# Designing a minibinder for a YagK/YfjJ domain-containing protein

The target was a bacterial YagK/YfjJ domain-containing protein.

Target sequence: MKDIYLALVHARDSIDRPLALRYTLGLIDDHSFDIKKLTRKIRTIFKDAGYSFIYSFEHAENRGLHLEMILVINQAKYSPLTIFNLLRKIFFNMDGVEIHNEKYKTVSLNFHERKEEYITSGSKVGHSLKKTDQFSDCVYRASYLAKQEDKLQVKYKKTFGTITG

Starting binder sequence: MRRLSEEEFERVAREFLRLFREKGVSLSERNFYSFLEENFMSPGGEITFEGFRFSVSEVLEMILSYLEAEGREEEAEALERR

A model of the two together, with the target as the first chain:
């Protein structure tokens, strides 16, 4: 939790228009997914605009192995659709990602809008971290990335991490 | 995104694009979003089309992936423009 909070504070304080976006990526449970490759690509792509990235490997009986993510980007430089498209291409070219369509290069990547019943201010797309109530809600929702039940089956990896830039 | 067969993906993407063009507005994320909300939004806030349910984001993502794979780069770039 301290690391999540610090990553969100970094983004709020250092990015011009920080927008936090939530994703889930389906993984093949063959342990070939390389999180360091992902974090290196995120650092390279977003180093000039600023970012925070929070991830958690999770396993659920009805979903299998998956990666939960929060990516905070500069909304002045990137739209949510552009970010989704960048991530889709990154993941399509990574080992251990569940591919949905080879022709259209789609993967098991899901963008999560904020749930309407939880929105007290702002839009469905994500959390604008300069807004105090949205920042607080983002911290609260991000705490669910570390649900202990889902992590009990992911034994040999660092199950959670943050990077900032 | 809901998993669709390749044939289903092509059919849905083509039909959304065909119907969008009938509106006569320029292609952009804003205009496509409005098109979907005005024409396909169910009372529950989901997009219902040909027996499938999508969020607006899912449709936009599908259309973008389709345009790029079909080599329609100018349209893909236009869709990403706010």
């Amino acid at each position: 939790m301290k690391d999540i909070y610090l990553a969100l504070v970094h983004a709020r304080d250092s990015i011009d228009r920080p927008l936090a976006l939530r994703y889930t990526l389906g993984l093949i449970d063959d342990h070939s997914f390389d999180i360091k490759k992902l974090t290196r690509k995120i650092r390279t792509i977003f180093k000039d605009a600023g970012y925070s990235f929070i991830y958690s490997f999770e396993h659920a009986e009805n979903r299998g192995l998956h990666l939960e993510m929060i990516l905070v980007i500069n909304q002045a430089k990137y739209s949510p659709l552009t970010i989704f498209n960048l991530l889709r291409k990154i993941f399509f070219n990574m080992d251990g990602v569940e591919i949905h369509n080879e022709k259209y290069k789609t993967v098991s990547l899901n963008f999560h809008e904020r749930k309407e019943e939880y929105i007290t201010s702002g839009s469905k797309v994500g959390h604008s971290l300069k807004k105090t109530d949205q920042f607080s809600d983002c911290v609260y929702r991000a705490s669910y990335l570390a649900k202990q039940e889902d992590k009990l089956q992911v034994k040999y990896k660092k199950t959670f991490g943050t990077i900032t830039g | 995104m809901r998993r669709l067969s390749e044939e289903e993906f092509e059919r849905v993407a083509r039909e959304f694009l065909r119907l969008f063009r009938e509106k006569g507005v320029s292609l952009s994320e804003r205009n496509f979003y409005s098109f979907l909300e005005e024409n396909f939004m169910s009372p529950g806030g989901e997009i219902t089309f040909e027996g499938f349910r999508f969020s607006v984001s899912e449709v936009l993502e599908m259309i973008l992936s389709y345009l790029e794979a079909e080599g329609r780069e100018e349209e893909a770039e236009a869709l990403e423009r706010r």

All structures and effects on binding described here were predicted by computation, and none was measured.

## Charged side chains of the interface

The first variant, E6D + R82L, came out far behind the starting design in the prediction. In binder helix 1, E6 had rested against target K103 and Y104. The shorter aspartate kept K103 but left Y104 and hydrogen-bonded to target N101, and the binder shifted. The terminal leucine touched target S79 as the arginine had, making position 6 the likelier cause. The starting design remained the baseline.

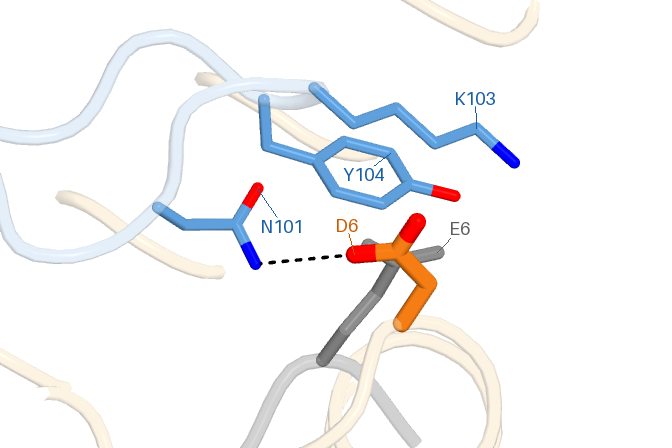
E6D beside target N101, K103 and Y104, with the old side chain gray, the new one orange and the target's residues blue. These views use one predicted model apiece and draw its polar contacts as dashes; the discussion ignores those that don't recur across predictions.

R3N + E68I + E80K was predicted to destabilize the complex greatly. In helix 3, binder E68 had formed salt bridges with target R88 and K89 and a hydrogen bond with N85, none of which isoleucine could supply. Position 3 still met target H100, and the new lysine in helix 4 leaned on target L81 and T82. The lost polar bonds plausibly outweighed that added packing.

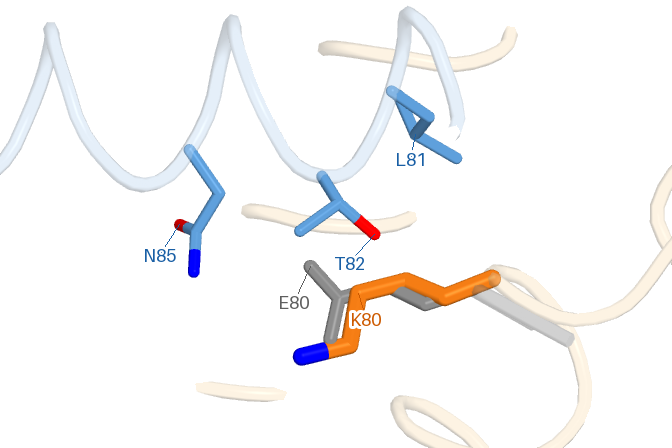
E80K with target L81, T82 and N85.

E10Q + E70I was expected to hurt badly. Binder E10 had paired with target K103 and hydrogen-bonded to Y104, whereas E70 had only grazed them. Neutral glutamine could not preserve a salt bridge, but the variant could not be placed reliably on the target, so this explanation stayed tentative.

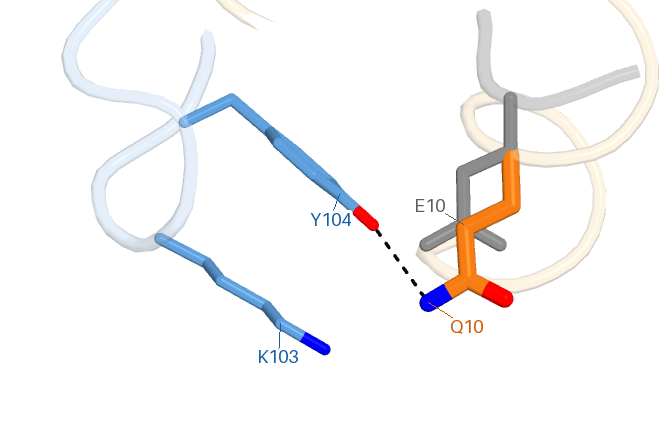
E10Q with target K103 and Y104.

E6D + S55T fell behind the baseline in the prediction. The aspartate again traded target Y104 for N101, and the loop threonine gained a hydrogen bond to target N110. Meanwhile, helix 3 lost its hydrogen bonds to target E113 and R88, and binder L64 left target L81. The gains apparently did not cover the losses.

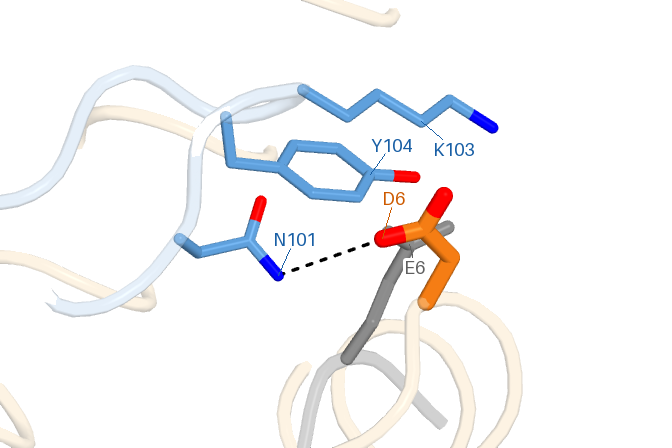
E6D with target N101, K103 and Y104.

## Helix 3 and the N-terminal loop

With L60I + A69L, the complex was predicted to be strongly destabilized. Binder L60 had lain against target L81, and A69 against target Y104. Leucine may have been too bulky for the alanine's place, although no dependable binding geometry emerged to show it.

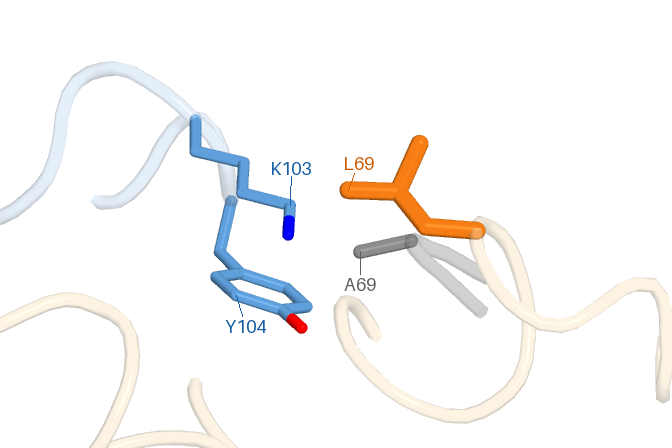
A69L with target K103 and Y104.

R3A + E68G was expected to hurt. Alanine still reached target H100, but glycine gave up the bonds to target N85, R88 and K89. New contacts from binder M1 to target F84 and T106 did not appear to compensate. This again implicated binder E68, though it was never changed without R3.

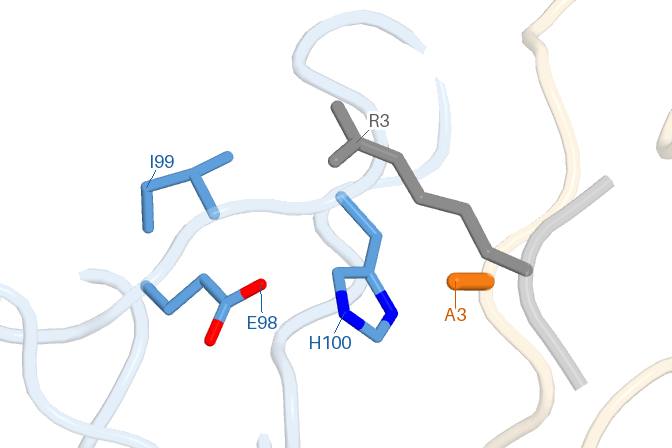
R3A with target E98, I99 and H100.

The prediction put M1Y + F9L far behind the baseline. At the binder's N-terminus, a backbone hydrogen bond to target N110 gave way to tyrosine packing against H100 and N110. In helix 1, the F9 ring had spanned target Y104 and T106, while the smaller leucine reached only Y104. Either loss could have contributed.

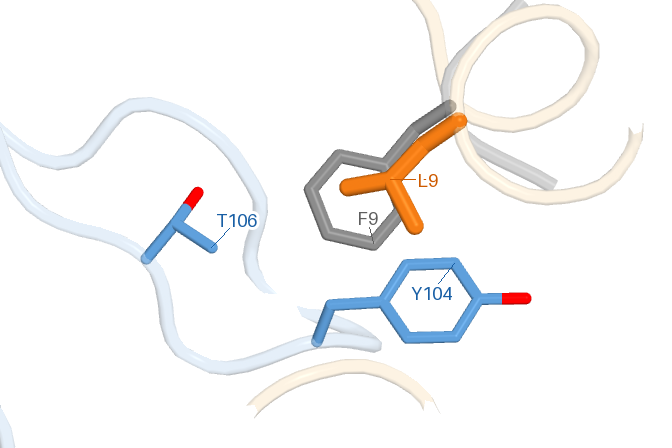
F9L with target Y104 and T106.

## Packing around target Y104, L81 and F84

F9Y + L64V was predicted to destabilize the complex. The tyrosine retained target Y104 and T106, and the valine retained target L81 and N85. Binder E10 lost its hydrogen bond to target Y104, while binder E80 gained contacts around target L81. An added hydroxyl or a smaller hydrophobic surface might have mattered, but the contacts gave no clear answer.

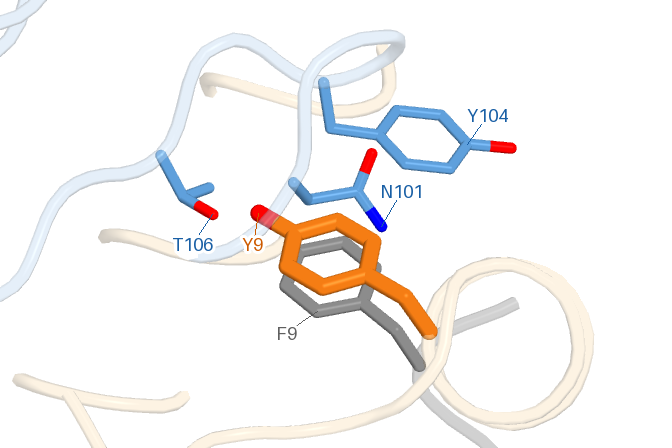
F9Y with target N101, Y104 and T106.

L60W + E80N was expected to hurt severely. Binder L60 had sat against target L81, while E80 had only skimmed the nearby surface. The large tryptophan ring may not have fitted, but the variant's placement was too uncertain to tell.

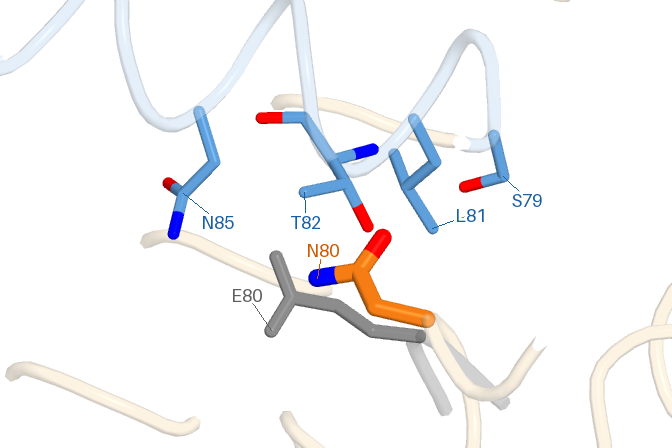
E80N, laid onto the baseline's pose, with target S79, L81, T82 and N85.

E6D + E61A trailed the baseline in the prediction. Alanine preserved the contact that binder E61 had made with target F84, while the aspartate once more left target Y104. The binder shifted, losing hydrogen bonds to target R88 and E113 and bringing its own E37 close to target E113. Repulsion between these acids may have added to the cost.

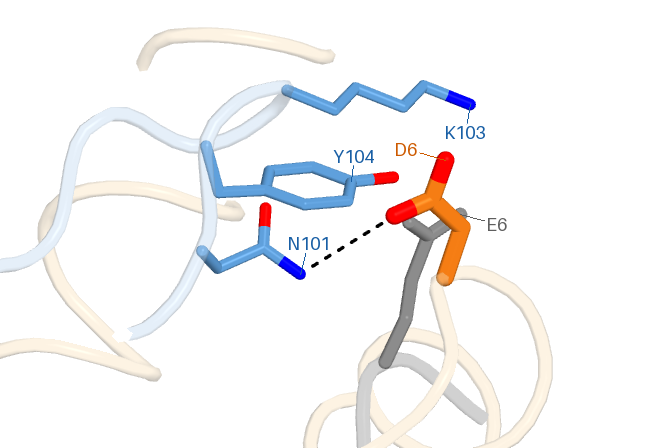
E6D near target N101, K103 and Y104.

For F9L + E61S, the prediction was a large destabilization. Serine still met target F84, but leucine again failed to reach target T106. A new salt bridge from binder E70 to target K103 and a hydrogen bond from binder E29 to target S79 were apparently insufficient compensation.

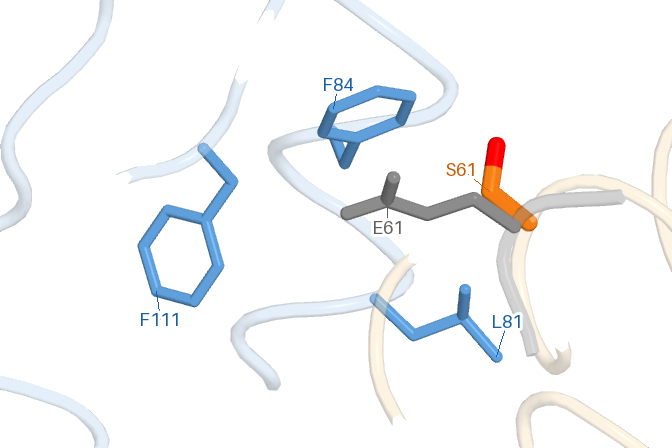
E61S with target L81, F84 and F111.

F9N + E61T came out far behind in the prediction. Threonine maintained contact with target F84, whereas the small, polar asparagine held target Y104 but lost T106. The repeated pattern suggested that position 9 needed a broad ring to cover this target loop. The baseline was still the starting design.

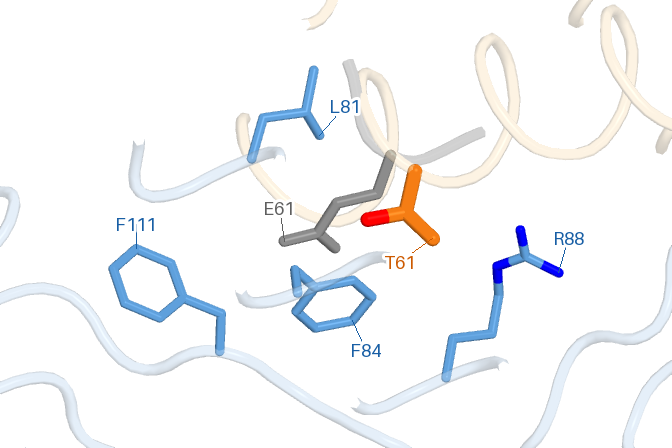
E61T with target L81, F84, R88 and F111.

## The face formed by helices 2 and 3

E37H + S65G came out ahead in the prediction and became the baseline. Position 37, in helix 2, made no lasting target contact before or after. Glycine surrendered the serine's hydrogen bond to target R88, and the binder shifted: its F9 met target N101, and its S55 and S57 engaged target N110, though S57 lost its bond to target E113. Removing a side chain may have let helix 3 settle differently, or removing an acid may have eased the approach to E113. Neither mutation was tested alone.

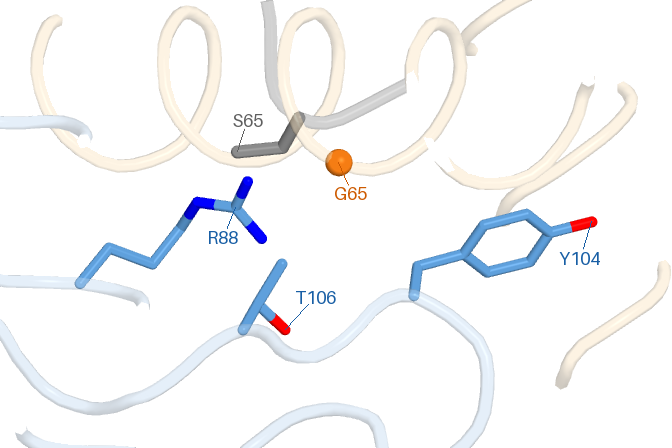
S65G with target R88, Y104 and T106.

E61S + L64F, made on this baseline, was predicted to stabilize the complex and was carried forward. In the shifted pose, binder E61 had touched target F84, R88, T106 and V107 and hydrogen-bonded to the V107 backbone. Serine kept only F84 and T106. Phenylalanine took over the leucine's contacts with target L81 and N85, perhaps covering them more fully, while binder Y33 and H37 gained contacts with target E113. E61S had earlier accompanied a large predicted loss, so its partner mutation or the pose probably made the difference.

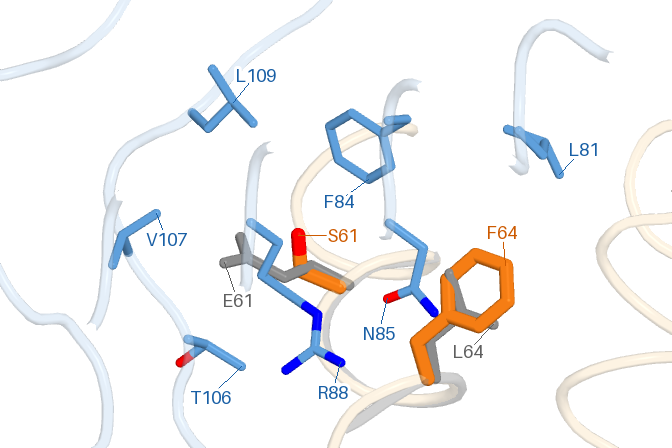
E61S + L64F with target L81, F84, N85, R88, T106, V107 and L109.

S28N + Y33L + L60V was expected to help relative to that baseline and was kept. Loop position 28 had no persistent target contact in either form. Binder Y33 had lain against target F111 and E113, hydrogen-bonding to the latter, whereas leucine only brushed them and V125. The compact valine retained the hydrophobic patch of target L81, F84 and F111, and binder E80 gained contact with L81. Smaller side chains may have allowed a closer fit, but the contacts did not clearly explain the gain.

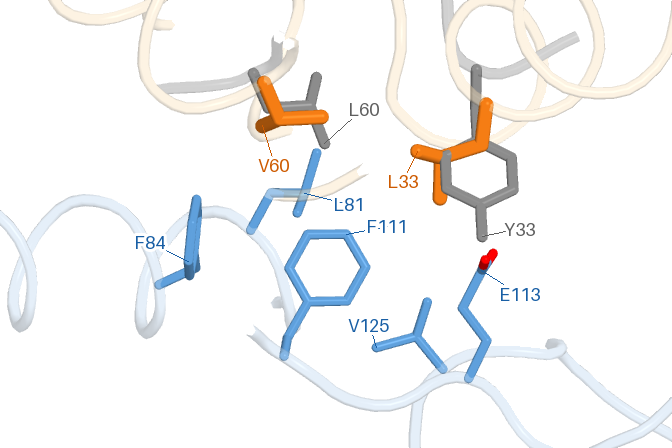
Y33L + L60V with target L81, F84, F111, E113 and V125.

## The interface as a whole

The best design carried S28N + Y33L + E37H + L60V + E61S + L64F + S65G. It came out far ahead of the start in the prediction, with a confidently modelled interface.

Final binder sequence: MRRLSEEEFERVAREFLRLFREKGVSLNERNFLSFLHENFMSPGGEITFEGFRFSVSEVVSMIFGYLEAEGREEEAEALERR

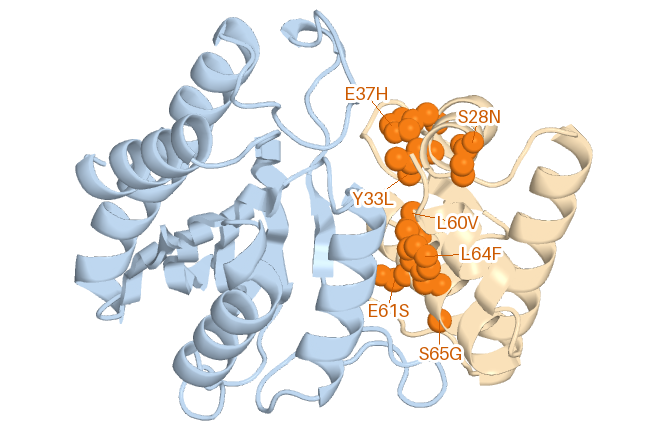
The final complex, with the target pale blue, the binder pale orange and side chains that differ from the start as orange spheres.

The predictions favored a binder whose helix 3 covered target L81, F84 and F111, with a compact hydrophobic residue at 60, an aromatic ring at 64 and small side chains at 61 and 65. Polar contacts bordered this patch: binder S55 and S57 at target N110 and F111, histidine at 37 facing target E113, and glutamate at 68 pairing with target R88 and K89. Against the target loop from K103 to T106, they favored phenylalanine at 9, glutamates at 6 and 10, and alanine at 69.

They disfavored variants that shortened binder E6, replaced F9, removed the charge at 10 or 68, or placed isoleucine or tryptophan at 60 or leucine at 69. Because every variant combined mutations, these preferences were best supported as combinations.